Interviewer: The target is the mitochondrial 5',3'-nucleotidase from Laurasiatheria: MIRLRGWCSRRPRGAAGPAGRRWASGGPAGRALRVLVDMDGVLADFEGGFLRKFRARFPDQPFIALEDRRGFWVSEQYGRLQPGLSEKAISIWESENFFFDLEPLPGAVEAVKQMANLESTDVFICTSPIKMYKYCPFEKYAWVEKHFGPDFLEQIVLTRDKTVVSADLLIDDRVDITGAEPNPSWEHVLFTACHNRHTQLQPSIRRLHSWADDWRAILDSKRPH

The starting design is a 63-residue minibinder: GPGDTPRVRIQIMIVEILARQAMKADPEHRGIYQYIYDNVDSFNEEELAELIKALIKVLLAAQ

Modelled complex:
Amino acid sequence: MIRLRGWCSRRPRGAAGPAGRRWASGGPAGRALRVLVDMDGVLADFEGGFLRKFRARFPDQPFIALEDRRGFWVSEQYGRLQPGLSEKAISIWESENFFFDLEPLPGAVEAVKQMANLESTDVFICTSPIKMYKYCPFEKYAWVEKHFGPDFLEQIVLTRDKTVVSADLLIDDRVDITGAEPNPSWEHVLFTACHNRHTQLQPSIRRLHSWADDWRAILDSKRPH
Amino acid sequence: GPGDTPRVRIQIMIVEILARQAMKADPEHRGIYQYIYDNVDSFNEEELAELIKALIKVLLAAQ
């Protein structure tokens, strides 16, 4: 305990509280529900922000309207549309301020703040950085600080593999989430996005259609009572 | 410290978080991450940007 206390007491400045809870359990009556929430396409409007900036930068190039988006990977669909277009698409989210400028999806910030304030509930923002690190990781942290405040930075989980992260729920717009763990601990709730709206799902797979949908009911269905 | 820009203040918070996470994820090099954590105010903006990239590579490799 002394070594851990010494490290915490040497924090150089106005860090968020010392309590830093990544996978905290609930109180004595039960364990906390753990909810992973994806960032791109769930909290931050990646698709809308991409299309706006793509059209502004490449006004003479073909583009894919949001209602015509199919499949998780924007660059793959653009690459099938025209040679060289995949690289132009990639250049948009590799540019400075792409991630920081993203608008929140309607109701997303309010819903996640409410969710984080529920009793026996721990919410984490579970996100993957793009391969080019120059702007994206910093801007994702800055975006969370802007919309949720500095104390929420501790709730960010950076990972390449969401299957190895322990939780009860994962709210994510990607249809296929695979990795090193074949039996993830979480139930994947598919967040509806333009690229997955028409995807046929097995009957057991639930959707959250938007943040106006009843996300509390989804969480309550996983609680022990 | 006094005079840090809003960008540098956010970078410092990020480095503190990532260094704590790296101590858990890569305990063989705990001493390096502890040094970064303890001395975060001594780095300029360019050094903080490089530390963020390096610490993220450590965390992703440990997964």
């Amino acid at each position: 305990m002394i070594r851990l206390r010494g490290w915490c007491s040497r924090r150089p400045r106005g860090a968020a509280g010392p309590a830093g809870r990544r996978w905290a359990s609930g109180g004595p009556a039960g364990r906390a529900l753990r909810v992973l929430v994806d960032m791109d396409g769930v909290l931050a409007d990646f698709e809308g922000g991409f299309l706006r900036k793509f059209r502004a930068r490449f006004p003479d190039q073909p583009f894919i309207a949001l209602e015509d988006r199919r499949g998780f990977w924007v660059s793959e669909q653009y690459g099938r549309l025209q040679p060289g277009l995949s690289e132009k698409a990639i250049s948009i989210w590799e540019s400075e301020n792409f991630f920081f400028d993203l608008e929140p999806l309607p109701g997303a910030v309010e819903a996640v703040k409410q969710m984080a304030n529920l009793e026996s509930t721990d919410v984490f923002i579970c996100t993957s950085p793009i391969k080019m690190y120059k702007y994206c990781p910093f801007e994702k942290y800055a975006w969370v600080e802007k919309h949720f405040g500095p104390d929420f930075l501790e709730q960010i989980v950076l990972t390449r593999d969401k299957t190895v992260v322990s939780a009860d729920l994962l709210i994510d717009d990607r249809v296929d989430i695979t990795g090193a763990e074949p039996n993830p601990s979480w139930e994947h709730v598919l967040f509806t996005a333009c690229h997955n709206r028409h995807t046929q799902l097995q009957p057991s797979i639930r959707r959250l259609h938007s943040w106006a949908d009843d996300w509390r009911a989804i969480l309550d269905s996983k609680r022990p009572h | 410290g006094p005079g840090d820009t809003p960008r540098v203040r956010i970078q410092i918070m990020i480095v503190e978080i990532l260094a704590r996470q790296a101590m858990k994820a890569d305990p063989e090099h705990r001493g390096i991450y502890q040094y970064i954590y303890d001395n975060v105010d001594s780095f300029n903006e360019e050094e903080l940007a490089e530390l963020i990239k390096a610490l993220i590579k450590v965390l992703l490799a440990a997964q």

Where do they meet?

Designer: Binder helix 1 lies against a largely hydrophobic target surface that includes F138, Y141, P150 and L153, beside the acidic E154. Helix 3 and the binder's tail cover target Y133, P137 and L158 through R160. All structures and binding outcomes here are computed predictions, not measurements.

Interviewer: What does I14D/Q63E, in helix 1 and the tail, do to affinity?

Designer: Predicted affinity falls sharply. In the parent sequence, binder I14 rests on target F138 and Y141, while binder Q63 hydrogen-bonds to target T159 and the backbone of L158 and R160. The candidate cannot be placed reliably. Burying a charge against aromatic rings is probably costly, but the two swaps' effects cannot be separated.

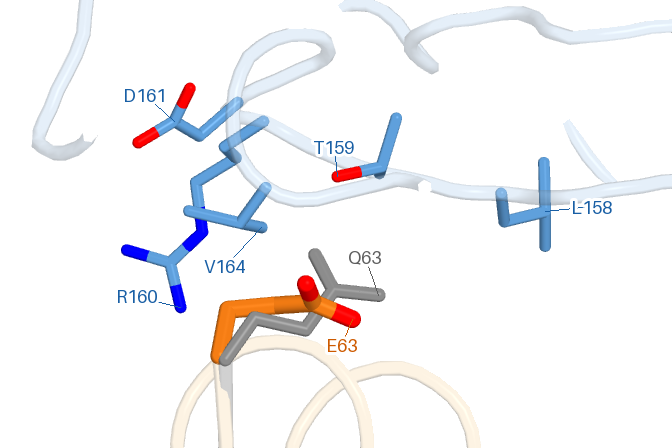
Q63E near target L158, T159 and R160, with the old side chain gray, the new one orange and target residues blue. In every panel, a dashed line is a polar contact in that particular model; a bond that most other predictions lack is treated as absent in the text.

Interviewer: How does I12K, in helix 1, bind compared with the parent sequence?

Designer: It is predicted to bind far more tightly, and it is carried forward. The binder shifts, but neither isoleucine nor lysine makes a steady contact with the target, so the contacts don't explain the gain.

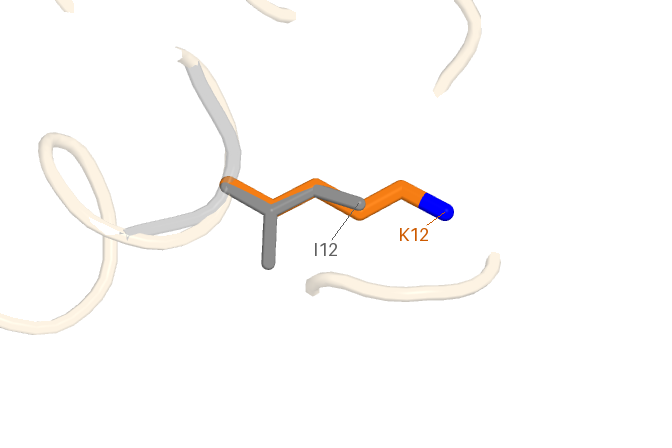
I12K, with no target residue close enough to draw.

Interviewer: Does Q21R, further along that helix, hold the target more firmly?

Designer: Yes, more firmly in the prediction, and it joins I12K in the parent sequence. Glutamine lies against target W7. Arginine keeps that contact and adds a salt bridge to target E154 and hydrogen bonds to the backbone of E154 and I156. These plausibly outweigh binder I10 losing contact with target F138.

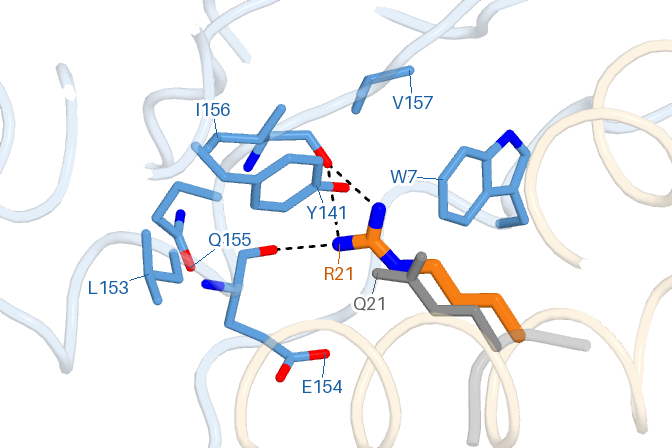
Q21R with target W7, E154 and I156.

Interviewer: What is the effect of I14R on affinity?

Designer: Computed affinity drops steeply. The isoleucine's packing against target F138 and Y141 gives way to an uncertain placement of the whole binder. Together with the aspartate candidate, this suggests the aromatic patch wants a hydrophobic partner over either charge.

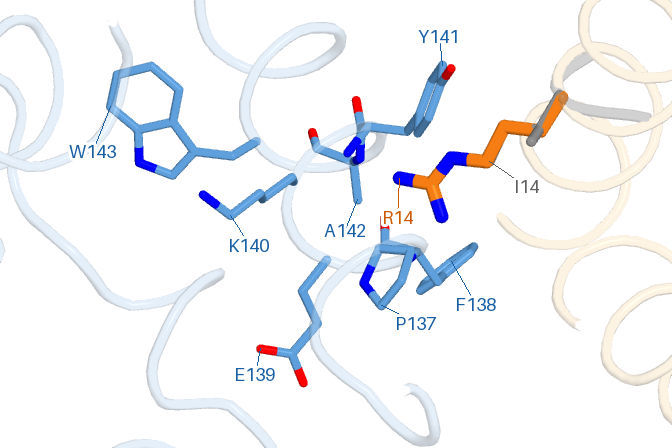
I14R with target F138, Y141 and their neighbours.

Interviewer: How does I17K, also in helix 1, compare?

Designer: It is modelled to bind far more weakly. Isoleucine packs against target L153 and E154, whereas lysine hydrogen-bonds to the backbone of target I156, with the binder in a different pose. That bond apparently cannot replace the nonpolar packing.

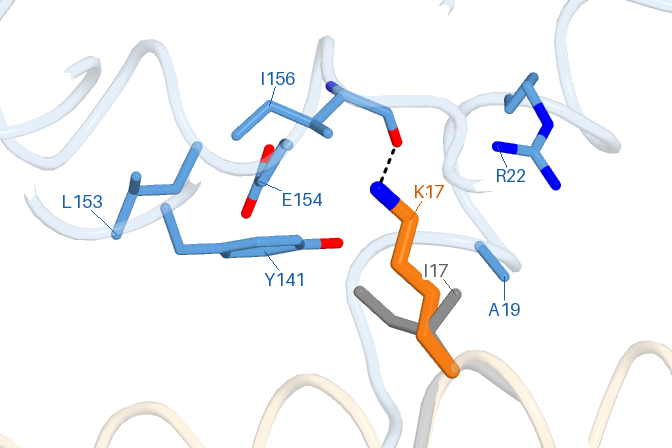
I17K with target L153, E154 and I156.

Interviewer: Is the target bound more firmly with R20V, one turn along?

Designer: No, far less firmly, by prediction. Binder R20 forms a salt bridge with target E154, while valine finds no lasting contact. The binder shifts and its R21 also loses its bridge to E154. New contacts, including a bridge from binder R9 to target E145, seem not to compensate.

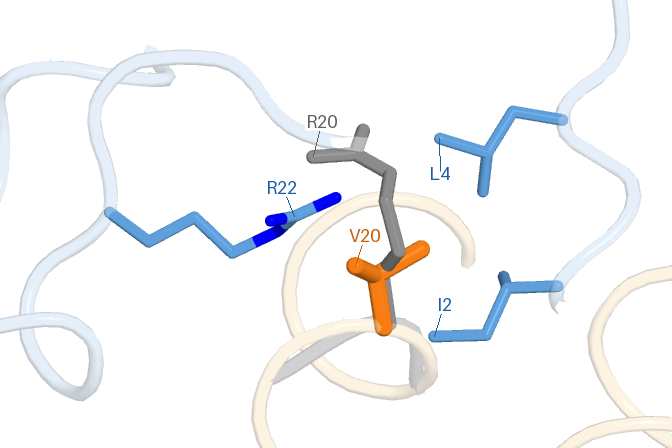
R20V with target I2, L4 and R22.

Interviewer: How does R21M affect affinity?

Designer: Expected affinity decreases greatly. The pose shifts, and methionine only grazes target Y141, giving up arginine's contacts with W7, E154 and I156. It is long, but lacks the charge and hydrogen-bond donors this spot appears to reward.

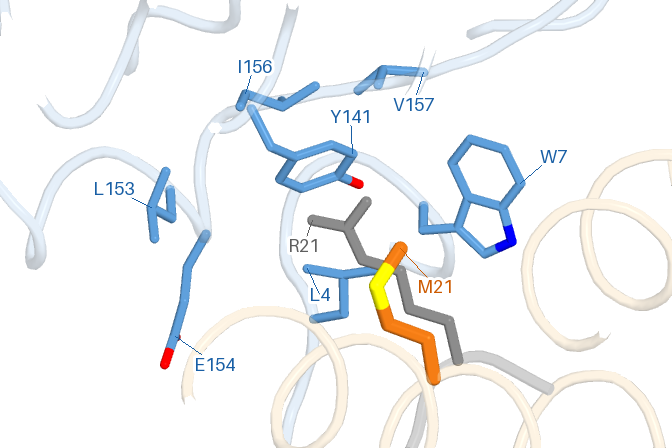
R21M with target W7, Y141, E154 and I156.

Interviewer: Describe the binding of Q11I, earlier in helix 1.

Designer: It is predicted to be far weaker than the parent sequence's. Glutamine lies against target F138, and isoleucine loses that contact. The binder shifts, bringing its I52 onto F138, and its R21 loses the bridge to target E154. A branched, greasier side chain may simply fit this position poorly.

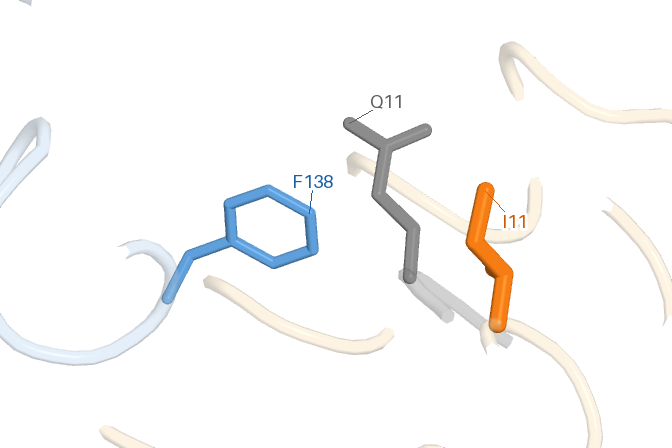
Q11I with target F138.

Interviewer: Does L18W, in helix 1, give a firmer hold?

Designer: No, the modelled hold is about the same, so leucine remains. Leucine only brushes target Y141, while tryptophan packs against P137 and Y141 and hydrogen-bonds to the latter. However, the pose shifts, and binder L60 and Q63 lose interactions with target T159. The gains and losses may cancel.

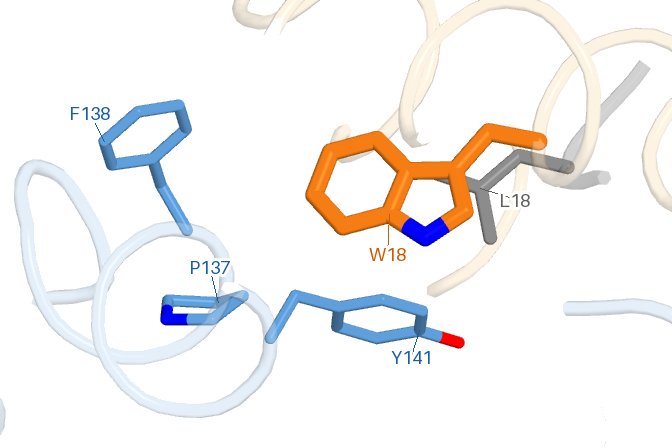
L18W with target P137, F138 and Y141.

Interviewer: What does Q11N do to affinity?

Designer: Predicted affinity is much lower. Asparagine, like glutamine, touches target F138, but binder I14 loses that ring, binder R21 its bridge to target E154, and binder L60 its contact with target T159. Both swaps at this position shorten the side chain, so glutamine's reach may help seat the binder.

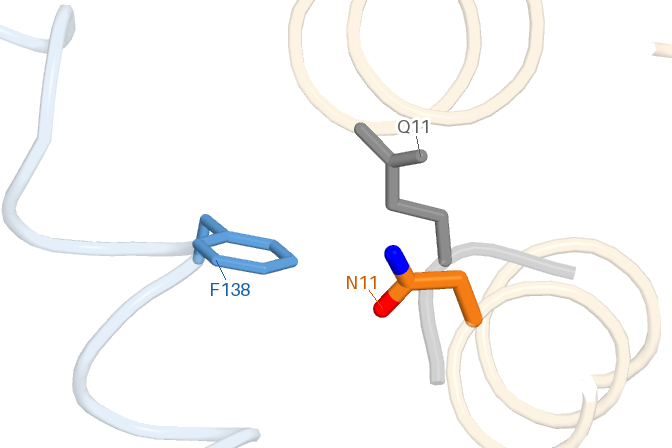
Q11N with target F138.

Interviewer: How does L60E, in helix 3, bind by comparison?

Designer: Far more weakly, according to the prediction. Leucine packs against target Y133, T159 and R160. Glutamate keeps T159 and hydrogen-bonds to the R160 backbone, but loses Y133, and several helix 1 contacts go as the binder shifts. A nonpolar side chain probably suits this spot better.

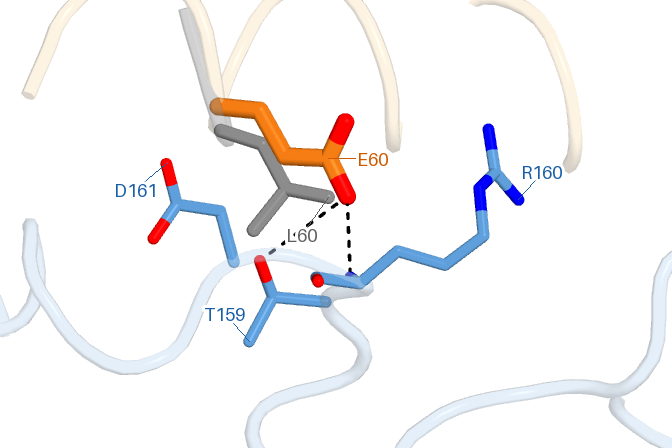
L60E with target T159, R160 and D161.

Interviewer: Does K57A, in the same helix, leave the target more firmly bound?

Designer: No, about as firmly in the model, and it is not kept. Lysine lies along target Y133, which alanine scarcely reaches. Binder I10 regains target F138, while binder R21 loses its bridge to target E154, so losing that bridge is not always costly.

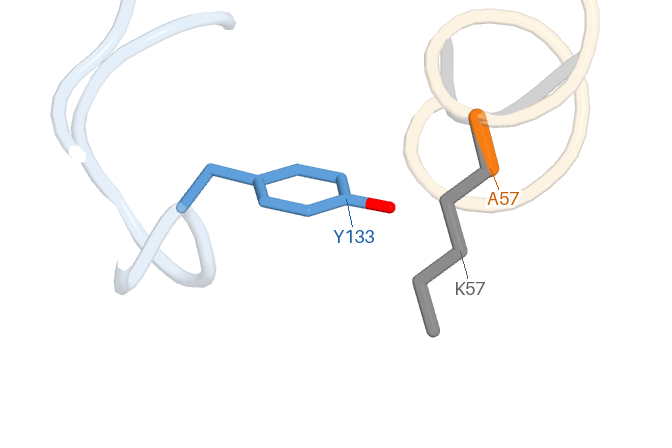
K57A with target Y133.

Interviewer: What happens to affinity with R21I?

Designer: It falls greatly in the prediction. Isoleucine retains the contact with target W7 but none of arginine's polar bonds, and binder I56 leaves target L158 as the pose shifts. As with methionine, hydrophobic contact seems a poor substitute for bonding to target E154 and I156.

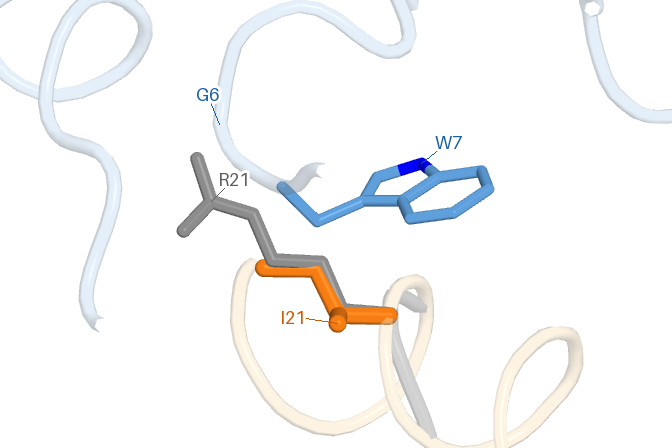
R21I with target G6 and W7.

Interviewer: How does I56V/K57R, in helix 3, compare with the parent sequence?

Designer: It is predicted to bind more tightly, and both swaps are carried forward. Valine keeps isoleucine's contacts with target P137 and L158 and adds Y133, while arginine lies against Y133 as lysine does. The pair may fit around that ring better, but neither swap can be credited alone.

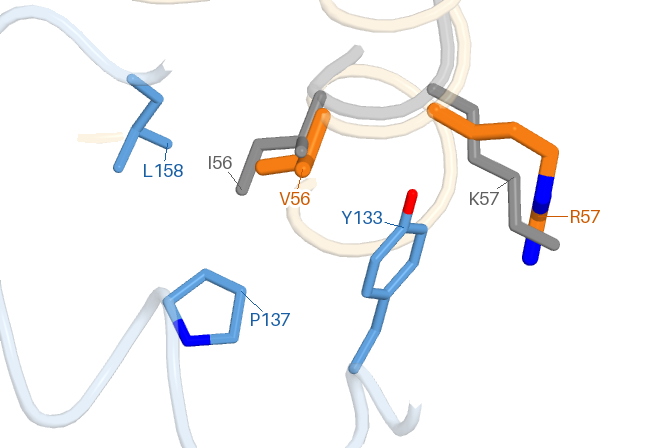
I56V/K57R with target Y133, P137 and L158.

Interviewer: Is the hold firmer with E46K, earlier in helix 3?

Designer: No, the computed hold is about the same, and glutamate stays. Neither side chain steadily touches the target, which may be why reversing the charge matters little.

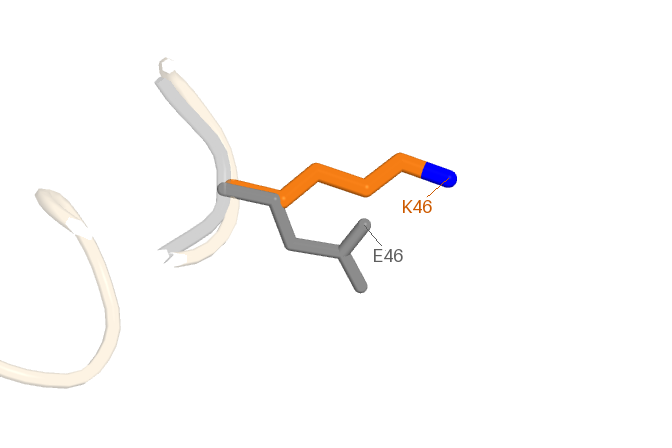
E46K, with no target residue close enough to draw.

Interviewer: Which candidate ranks best overall?

Designer: I12K/Q21R/I56V/K57R, with a confidently modelled interface and far better predicted binding than the start: GPGDTPRVRIQKMIVEILARRAMKADPEHRGIYQYIYDNVDSFNEEELAELIKALVRVLLAAQ

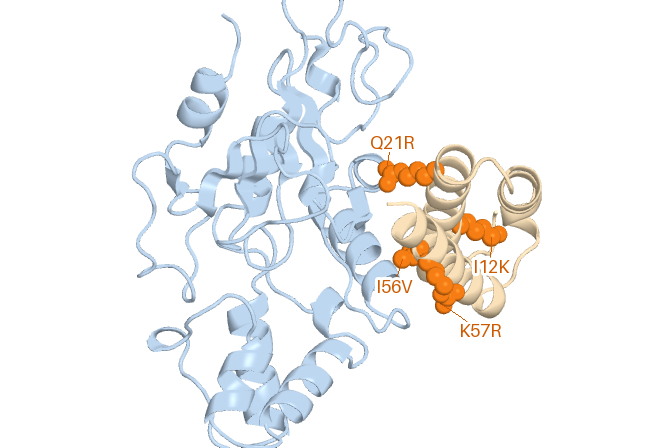
The whole complex, with the target pale blue, the binder pale orange and the I12K/Q21R/I56V/K57R side chains as orange spheres.

Interviewer: What does this target want from a binder?

Designer: On helix 1, the predictions favor hydrophobic I14 and I17 against target F138, Y141 and L153, with glutamine at binder position 11 reaching F138. They favor arginines at 20 and 21 to pair with target E154, the latter also bonding to the target backbone, and lysine over isoleucine at 12, for reasons the contacts leave open. On helix 3, they favor the V56 and R57 pair and nonpolar L60 around target Y133. They disfavor charge at binder positions 14, 17 and 60, shorter side chains at 11, and hydrophobic replacements at 20 and 21.